A binder for this site has to cover exposed hydrophobic side chains that lie among charged ones, on a surface made of helix, loop and strand. Burying a nonpolar group is generally favorable, but burying a charge without a partner is costly. The target is a Phage-Barnase-EndoU-ColicinE5/D-RelE like nuclease 3 domain-containing protein from Comamonadaceae, and the binder is a helical miniprotein of 71 residues.

Target sequence: MTNDSLIELQKKRIVAFANSAMAIADRRIVEIIGKVDNASLILEKTGLDVSGFTRILDNYGVRHTIKQHGDEVKEAKRGQLSITLDDFALIPLITSSPDNVFADGKNKIGRDVIVFVKEIDGVGYRHVEELRGKHKLVATDSMRKKKGAWSA

Starting binder sequence: SERDKRAKEALYAVIDEKESMVENGEVNLATLRDLQSKIKAVAAEFPENKDVSAKLKILATLVELYIMELQ

The predicted pose of the binder on its target:
Amino acid sequence: MTNDSLIELQKKRIVAFANSAMAIADRRIVEIIGKVDNASLILEKTGLDVSGFTRILDNYGVRHTIKQHGDEVKEAKRGQLSITLDDFALIPLITSSPDNVFADGKNKIGRDVIVFVKEIDGVGYRHVEELRGKHKLVATDSMRKKKGAWSA
Amino acid sequence: SERDKRAKEALYAVIDEKESMVENGEVNLATLRDLQSKIKAVAAEFPENKDVSAKLKILATLVELYIMELQ
Repeated sequence: MTNDSLIELQKKRIVAFANSAMAIADRRIVEIIGKVDNASLILEKTGLDVSGFTRILDNYGVRHTIKQHGDEVKEAKRGQLSITLDDFALIPLITSSPDNVFADGKNKIGRDVIVFVKEIDGVGYRHVEELRGKHKLVATDSMRKKKGAWSA
Repeated sequence: SERDKRAKEALYAVIDEKESMVENGEVNLATLRDLQSKIKAVAAEFPENKDVSAKLKILATLVELYIMELQ
């Protein structure tokens, strides 16, 4: 199997998981995206050490993202585009080769957050992950997109 | 109904087994094929339960994609 075929299967797997996440709310389900492969860049840009961490997507992150940013009309009022389930398949590309990466403080439950920004075919993505340091995990917290690049 | 309750319990058992496999690093062809067989068995036992059947179909698609990546 070629590398391109494996990338396409991974994309399909992530989209299939996102569909499961929308269907299953009363059980926590988790998809492993892969190991963090650019921890030195992330440390340089953020001061946060994620070497040896695993990147995950869980149904709470998917459902939260769609609830907050999945409505076309509401996002258009913000000058943004709505997130679709297919967009979660872009997480490996966004996180491994971001245009920029930066720390953005702590979220409501006190976990450090890292923001990845990347423009893909004229669409700028802003992907937020939270650190679960005890378990050596980074988990999707939210994602947004708009035409053009994100400055922050 | 009692049958609907059993269908949901069977679905949750399959979901919980998949999540345990992922958490414990036990995702391989043997465990995935075993899980695939269990998904099919639950679907065959409760074909009238549309909600459970829909969720099993989504889960079956995910398991099939895992298997394809390992082959």

All structures here are computed, and the effect of each mutation is inferred from the modelled interface rather than measured. At the start, helix 3 of the binder lies along the target helix that carries L9, R13, A16, F17 and S20. Binder helix 1 meets the target's loop and strand from I24 to I32. Mutations are always in the binder, and each mutant is built on and compared with the best design so far.

The first mutant is K55W/L62W/L65E. Binder K55 rests against target A23, L62 against target R13, A16 and F17, and L65 against target K12 and R13. The combination is predicted to be very harmful, and no reliable complex emerges. Tryptophan may be too large for the space at 62, or glutamate may be a poor substitute for the nonpolar surface of L65.

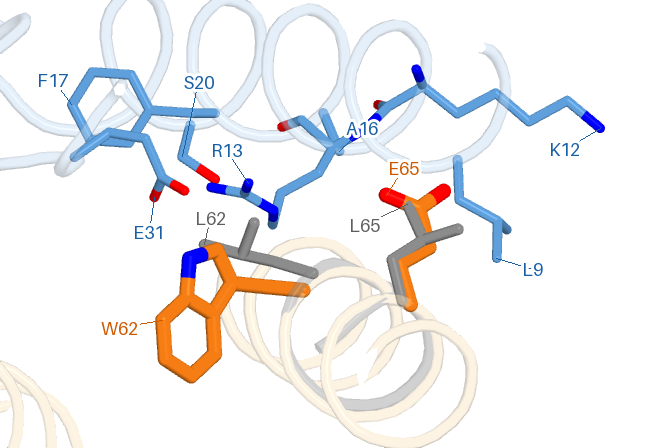
L62W and L65E are overlaid on the earlier pose near target K12, R13, A16 and F17, with old side chains gray, new ones orange and target residues blue. The close-ups each come from a single predicted structure, whose polar contacts are dashed; the text goes by what most predictions agree on, which may be fewer bonds.

In Y12F/D16N/E69V, binder Y12 starts out against target D26 and R27, hydrogen bonding to D26. Binder D16 forms a salt bridge with target R27, while E69 forms one with target R13 and touches L9. These mutations are predicted to do great harm, leaving the binder's position uncertain. Each removes a hydroxyl or charge that had a partner, and any of those losses could matter.

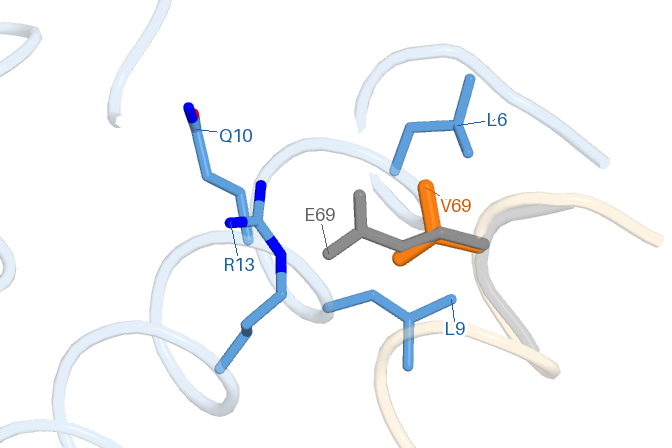
E69V is overlaid on the earlier pose beside target L9 and R13.

L62K/Y66K replaces the binder leucine over target A16 and F17, along with a tyrosine that lies against target R13 and hydrogen bonds to E31. The pair is predicted to be severely harmful, with no dependable binding mode. A likely reason is that it puts positive charges beside target R13, one of them on a hydrophobic patch.

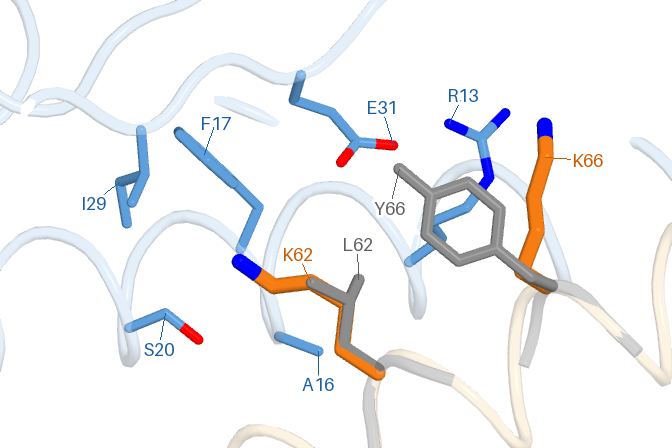
L62K and Y66K are overlaid on the earlier pose near target R13, A16, F17 and E31.

E19F/V22M/L62R involves both helices. Binder E19 touches target I29 and hydrogen bonds to the backbone of V30, V22 touches target I32, and L62 covers the patch at target F17. Again the prediction is very harmful, and the model cannot place the binder with confidence. Phenylalanine cannot make the side-chain hydrogen bond, and arginine probably suits the patch poorly.

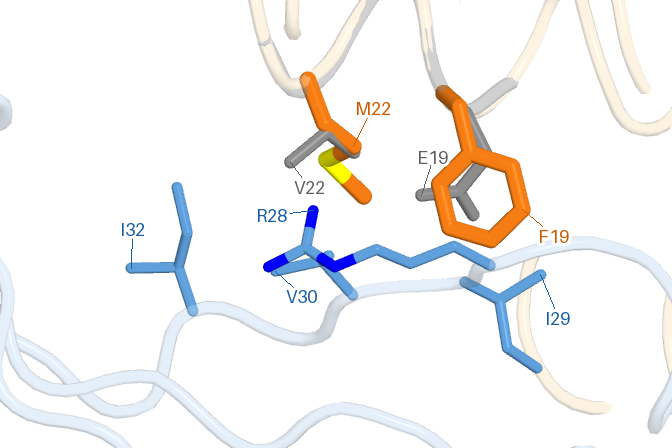
E19F and V22M are overlaid on the earlier pose beside target I29, V30 and I32.

E69D/Q71M shortens the binder glutamate that meets target L9 and R13, and replaces a terminal glutamine that only grazes target M1. This mutant is predicted to be harmful. D69 keeps the salt bridge with target R13 but no longer reaches L9, and M71 finds no lasting partner. The length of the side chain at 69 may therefore matter as well as its charge, although the change at 71 could contribute.

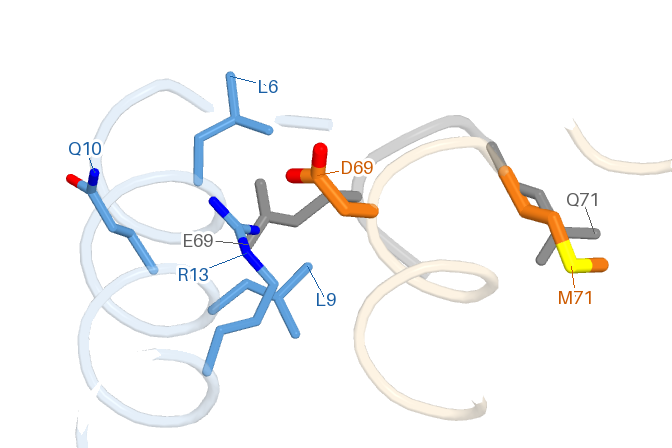
E69D and Q71M are shown with target L6, L9, Q10 and R13.

Y12F/M21L/E69F alters the binder's partners for target D26 and R13, together with M21, which has no regular contact with the target. Great harm is predicted, and the complex has no well-defined arrangement. The lost hydrogen bond at 12 and the lost salt bridge at 69 are both plausible causes.

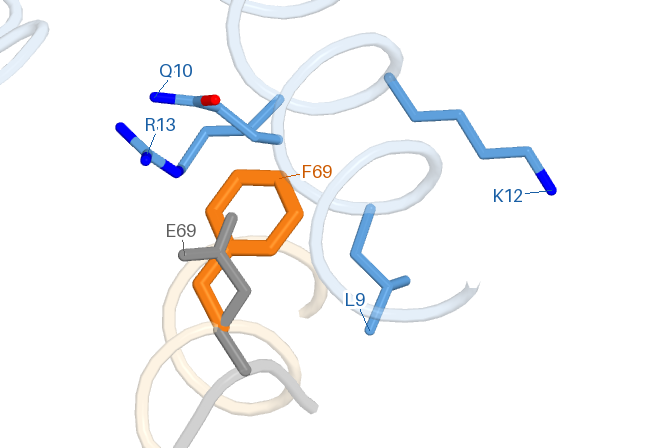
E69F is overlaid on the earlier pose near target L9, Q10, K12 and R13.

Y12D/V22I replaces the binder tyrosine beside target D26 and R27 and enlarges the valine touching target I32. The pair is predicted to be helpful and becomes the best design so far. D12 forms a salt bridge and a backbone hydrogen bond with target R27, while I22 reaches both target V30 and I32.

Neighboring contacts rearrange too. Binder I15 moves from target I24 to R27 and I29, binder K18 pairs with target E31, and binder E19 gives up its original contacts. Better charge pairing and fuller coverage of the strand could each explain the gain.

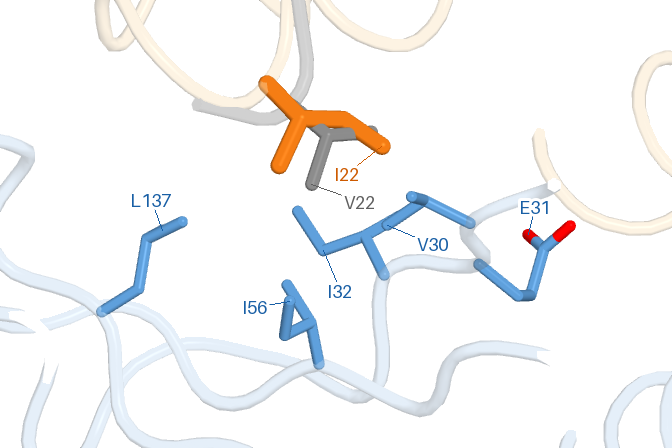
V22I is shown near target V30, E31 and I32, with the old binder overlaid on the new pose.

With Y12D/V22I in place, I15D/L62Q changes the binder isoleucine against target R27 and I29 and the leucine against target R13, A16 and F17. The result is predicted to be very harmful. D15 gains a salt bridge with target R27 but loses I29, and Q62 only brushes the leucine's partners. Binder K55 and I58 also lose contacts. A new ion pair apparently cannot make up for the lost nonpolar packing.

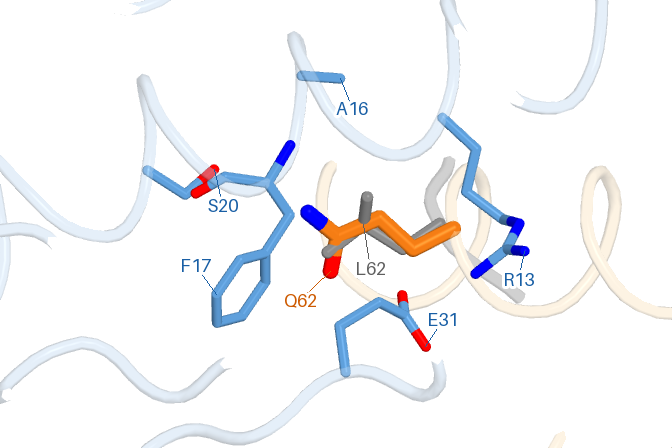
L62Q is shown with target R13, A16, F17 and E31.

L65Y/M68Y puts aromatic rings where binder L65 touches target K12 and R13 and where M68 touches target L9. This too is predicted to cause great harm. Y65 makes only a glancing contact with target R13, and Y68 makes none that lasts. On the other helix, binder D12 and E19 each lose an interaction with target R27. The rigid rings may fit against the target helix less well than the aliphatic chains do.

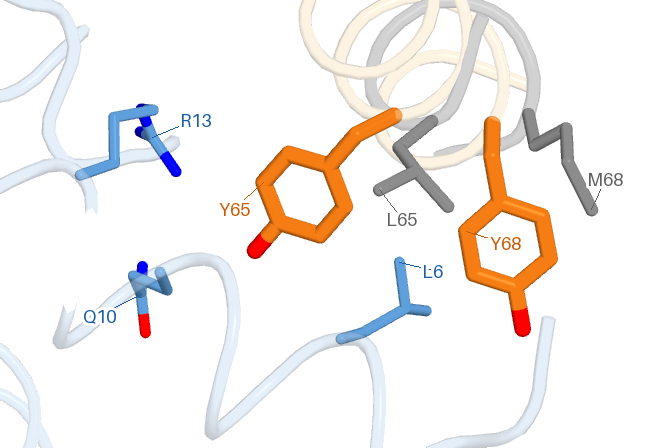
L65Y and M68Y are shown near target L6, Q10 and R13, with the old binder overlaid on the new pose.

Next comes E19N/I22Y/I58M. At this stage binder E19 forms salt bridges with target R27 and R28 and touches V30, I22 lies on target V30 and I32, and I58 touches target S20. Together the mutations are predicted to be helpful, and all are carried forward.

N19 hydrogen bonds to the backbone of target R28 and V30, Y22 spans target V30, E31 and I32, and M58 reaches target A23 as well as S20. Binder E23 now pairs with target R28. A short amide is well suited to exposed backbone, and the larger side chains cover more surface, but their separate contributions are unknown.

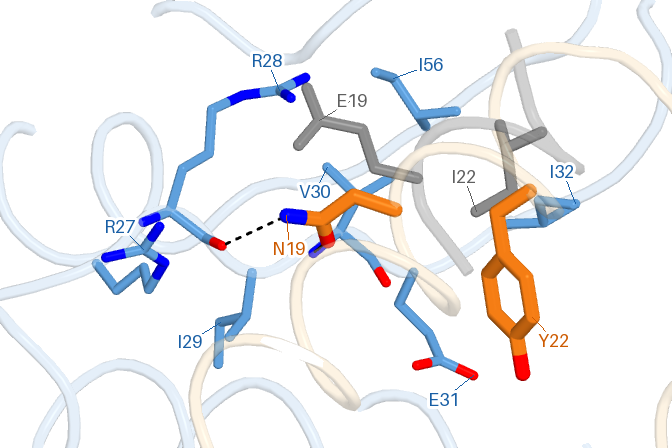
I22Y and E19N are shown with target R28, V30, E31 and I32.

N19F/L62K/E69H is built on this new design. Binder N19 holds the target backbone, L62 touches target A16, F17 and E31, and E69 touches target L6 and Q10 while pairing with R13. The mutant is predicted to be severely harmful and yields no trustworthy complex. It probably sacrifices backbone hydrogen bonds, hydrophobic packing and a salt bridge all at once.

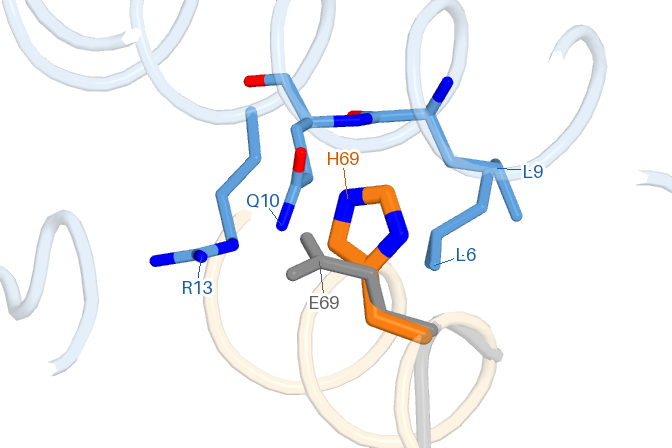
E69H is overlaid on the earlier pose beside target L6, Q10 and R13.

I15E/E23W changes the binder isoleucine on target R27 and I29, and the glutamate that pairs with target R28 and touches V30 and L137. The predicted effect is very harmful. E15 forms a salt bridge with target R27 but loses I29. W23 spreads across target V30, I56, H135 and L137 but cannot keep the ion pair with R28. Its broader contact seems not to repay what is lost at these positions.

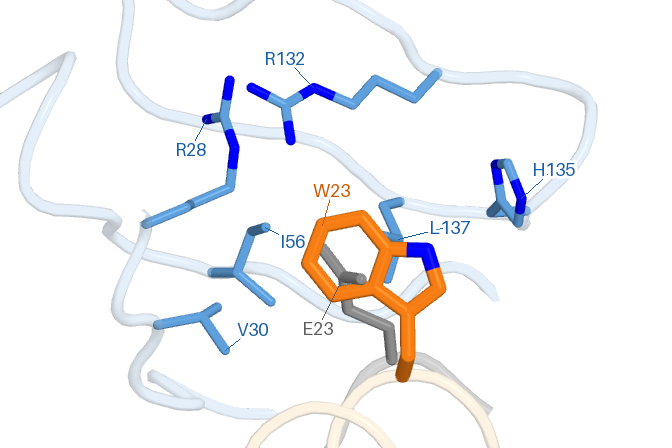
E23W is shown with target R28, V30, I56, H135 and L137.

E9R/Y22V reverses the charge of binder E9, which has no steady partner, and replaces the tyrosine lying across target V30 to I32. It is predicted to be harmless, with no clear gain, so the best design so far is unchanged. R9 stays out of contact, and V22 still touches target V30 and I32. Binder K18 and N19 lose hydrogen bonds to the target V30 backbone, while binder E23 gains contact with target H135. The ring at 22 thus appears dispensable in this setting.

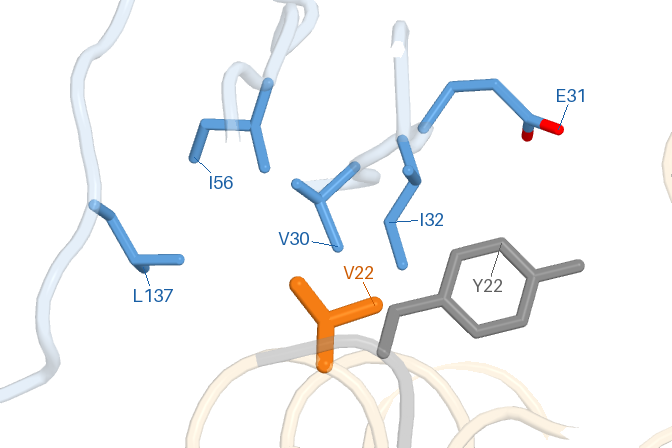
Y22V is shown with target V30, E31 and I32.

In K8A/K55R, binder K8 initially pairs with target D26 but also sits near the like charge of target R27, and K55 touches target I24. The mutations are predicted to be neutral and are not kept. A8 has no stable contact, whereas R55 retains target I24 and takes up a salt bridge with D26. One partner for that aspartate may simply substitute for the other.

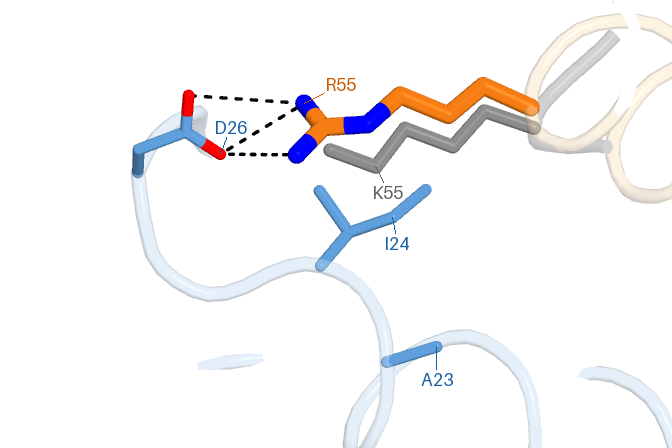
K55R is shown with target A23, I24 and D26.

Y22F/E23D/E69V removes the hydroxyl from the binder ring on target V30 to I32, shortens the partner of target R28, and replaces the partner of target R13. The model predicts great harm and gives no credible placement of the binder. Since position 22 tolerates valine, the changes to the acidic residues are the likelier causes.

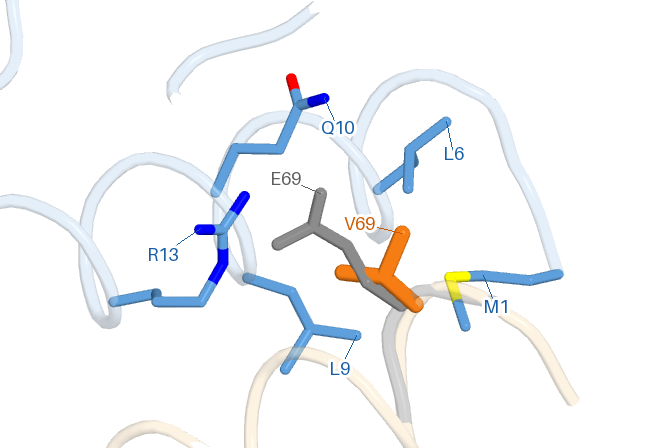
E69V is overlaid on the earlier pose near target L6, Q10 and R13.

I15Q/E23Q/Y66E alters binder I15 on target R27 and I29, E23 beside target R28, and Y66, which now lies against target R13 and I32. This combination is predicted to be very harmful, with the docking left unresolved. Polar groups replace nonpolar surface at 15 and 66, and position 23 loses its charge, so several explanations are possible.

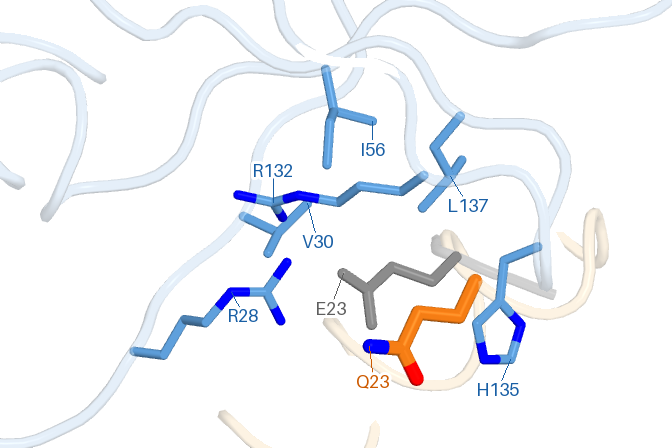
E23Q is overlaid on the earlier pose near target R28, V30 and L137.

M58R/E69Q replaces the binder methionine over target S20 and A23 and neutralizes the glutamate paired with target R13. It is predicted to be strongly harmful. The binder shifts, R58 finds no stable contact, and Q69 hydrogen bonds to target Q10 with no salt bridge to R13. Binder K8 and D12 also lose contacts with the target loop. Either the lost charge at 69 or a poorly accommodated arginine at 58 could drive the movement.

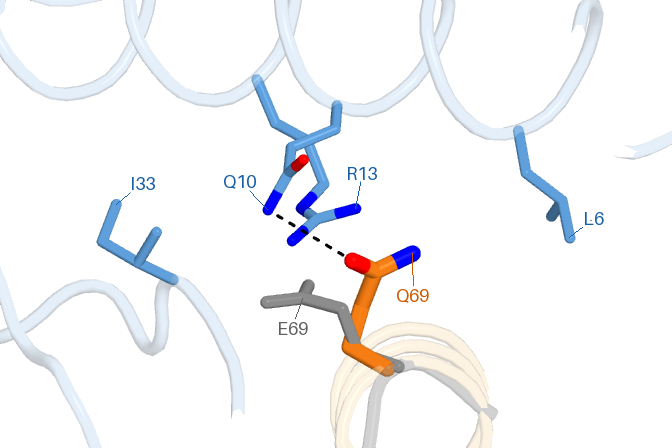
E69Q is shown near target L6, Q10 and R13, with the old binder overlaid on the new pose.

The best design overall is Y12D/E19N/I22Y/I58M, in which position 22 passes from valine through isoleucine to tyrosine. Its interface is modelled with confidence and is predicted to be far better than the starting one.

Final binder sequence: SERDKRAKEALDAVIDEKNSMYENGEVNLATLRDLQSKIKAVAAEFPENKDVSAKLKMLATLVELYIMELQ

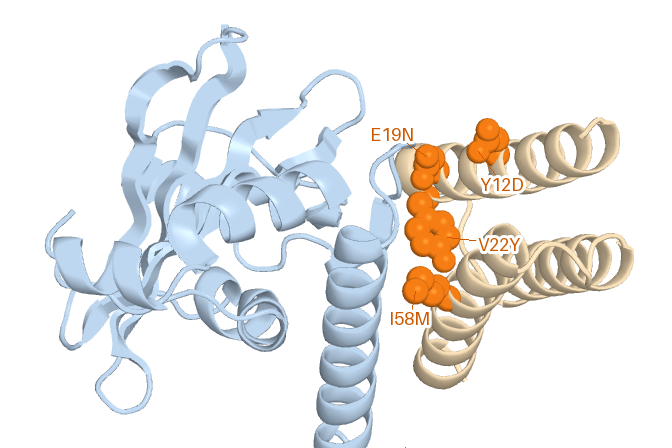
The final complex is shown with the target pale blue, the binder pale orange and the side chains that differ from the start as orange spheres.

Because the mutations come in groups, the preferences at individual positions remain inferences. Along the target helix, the predictions favor leucine at binder position 62 over target A16 and F17, aliphatic L65 and M68 against target K12, R13 and L9, and Y66 against target R13 and I32. Methionine at binder position 58 suits target S20 and A23, and a full-length glutamate at 69 suits target R13. Every mutant that alters binder L62 or E69 is predicted to fare worse.

Along the target loop and strand, the predictions favor acidic binder residues at 12, 16 and 23 for target R27 and R28, with nonpolar I15 over target I29. Binder N19 supplies hydrogen bonds to the target backbone, and position 22 covers target V30 and I32 with either a ring or a branched aliphatic chain. Binder positions 8, 9 and 55 appear to allow some variation. The changes the predictions disfavor are polar or charged groups at 15 and 62, bulky rings in place of the aliphatic contacts of helix 3, and the loss of the glutamates that pair with target R13 and R28.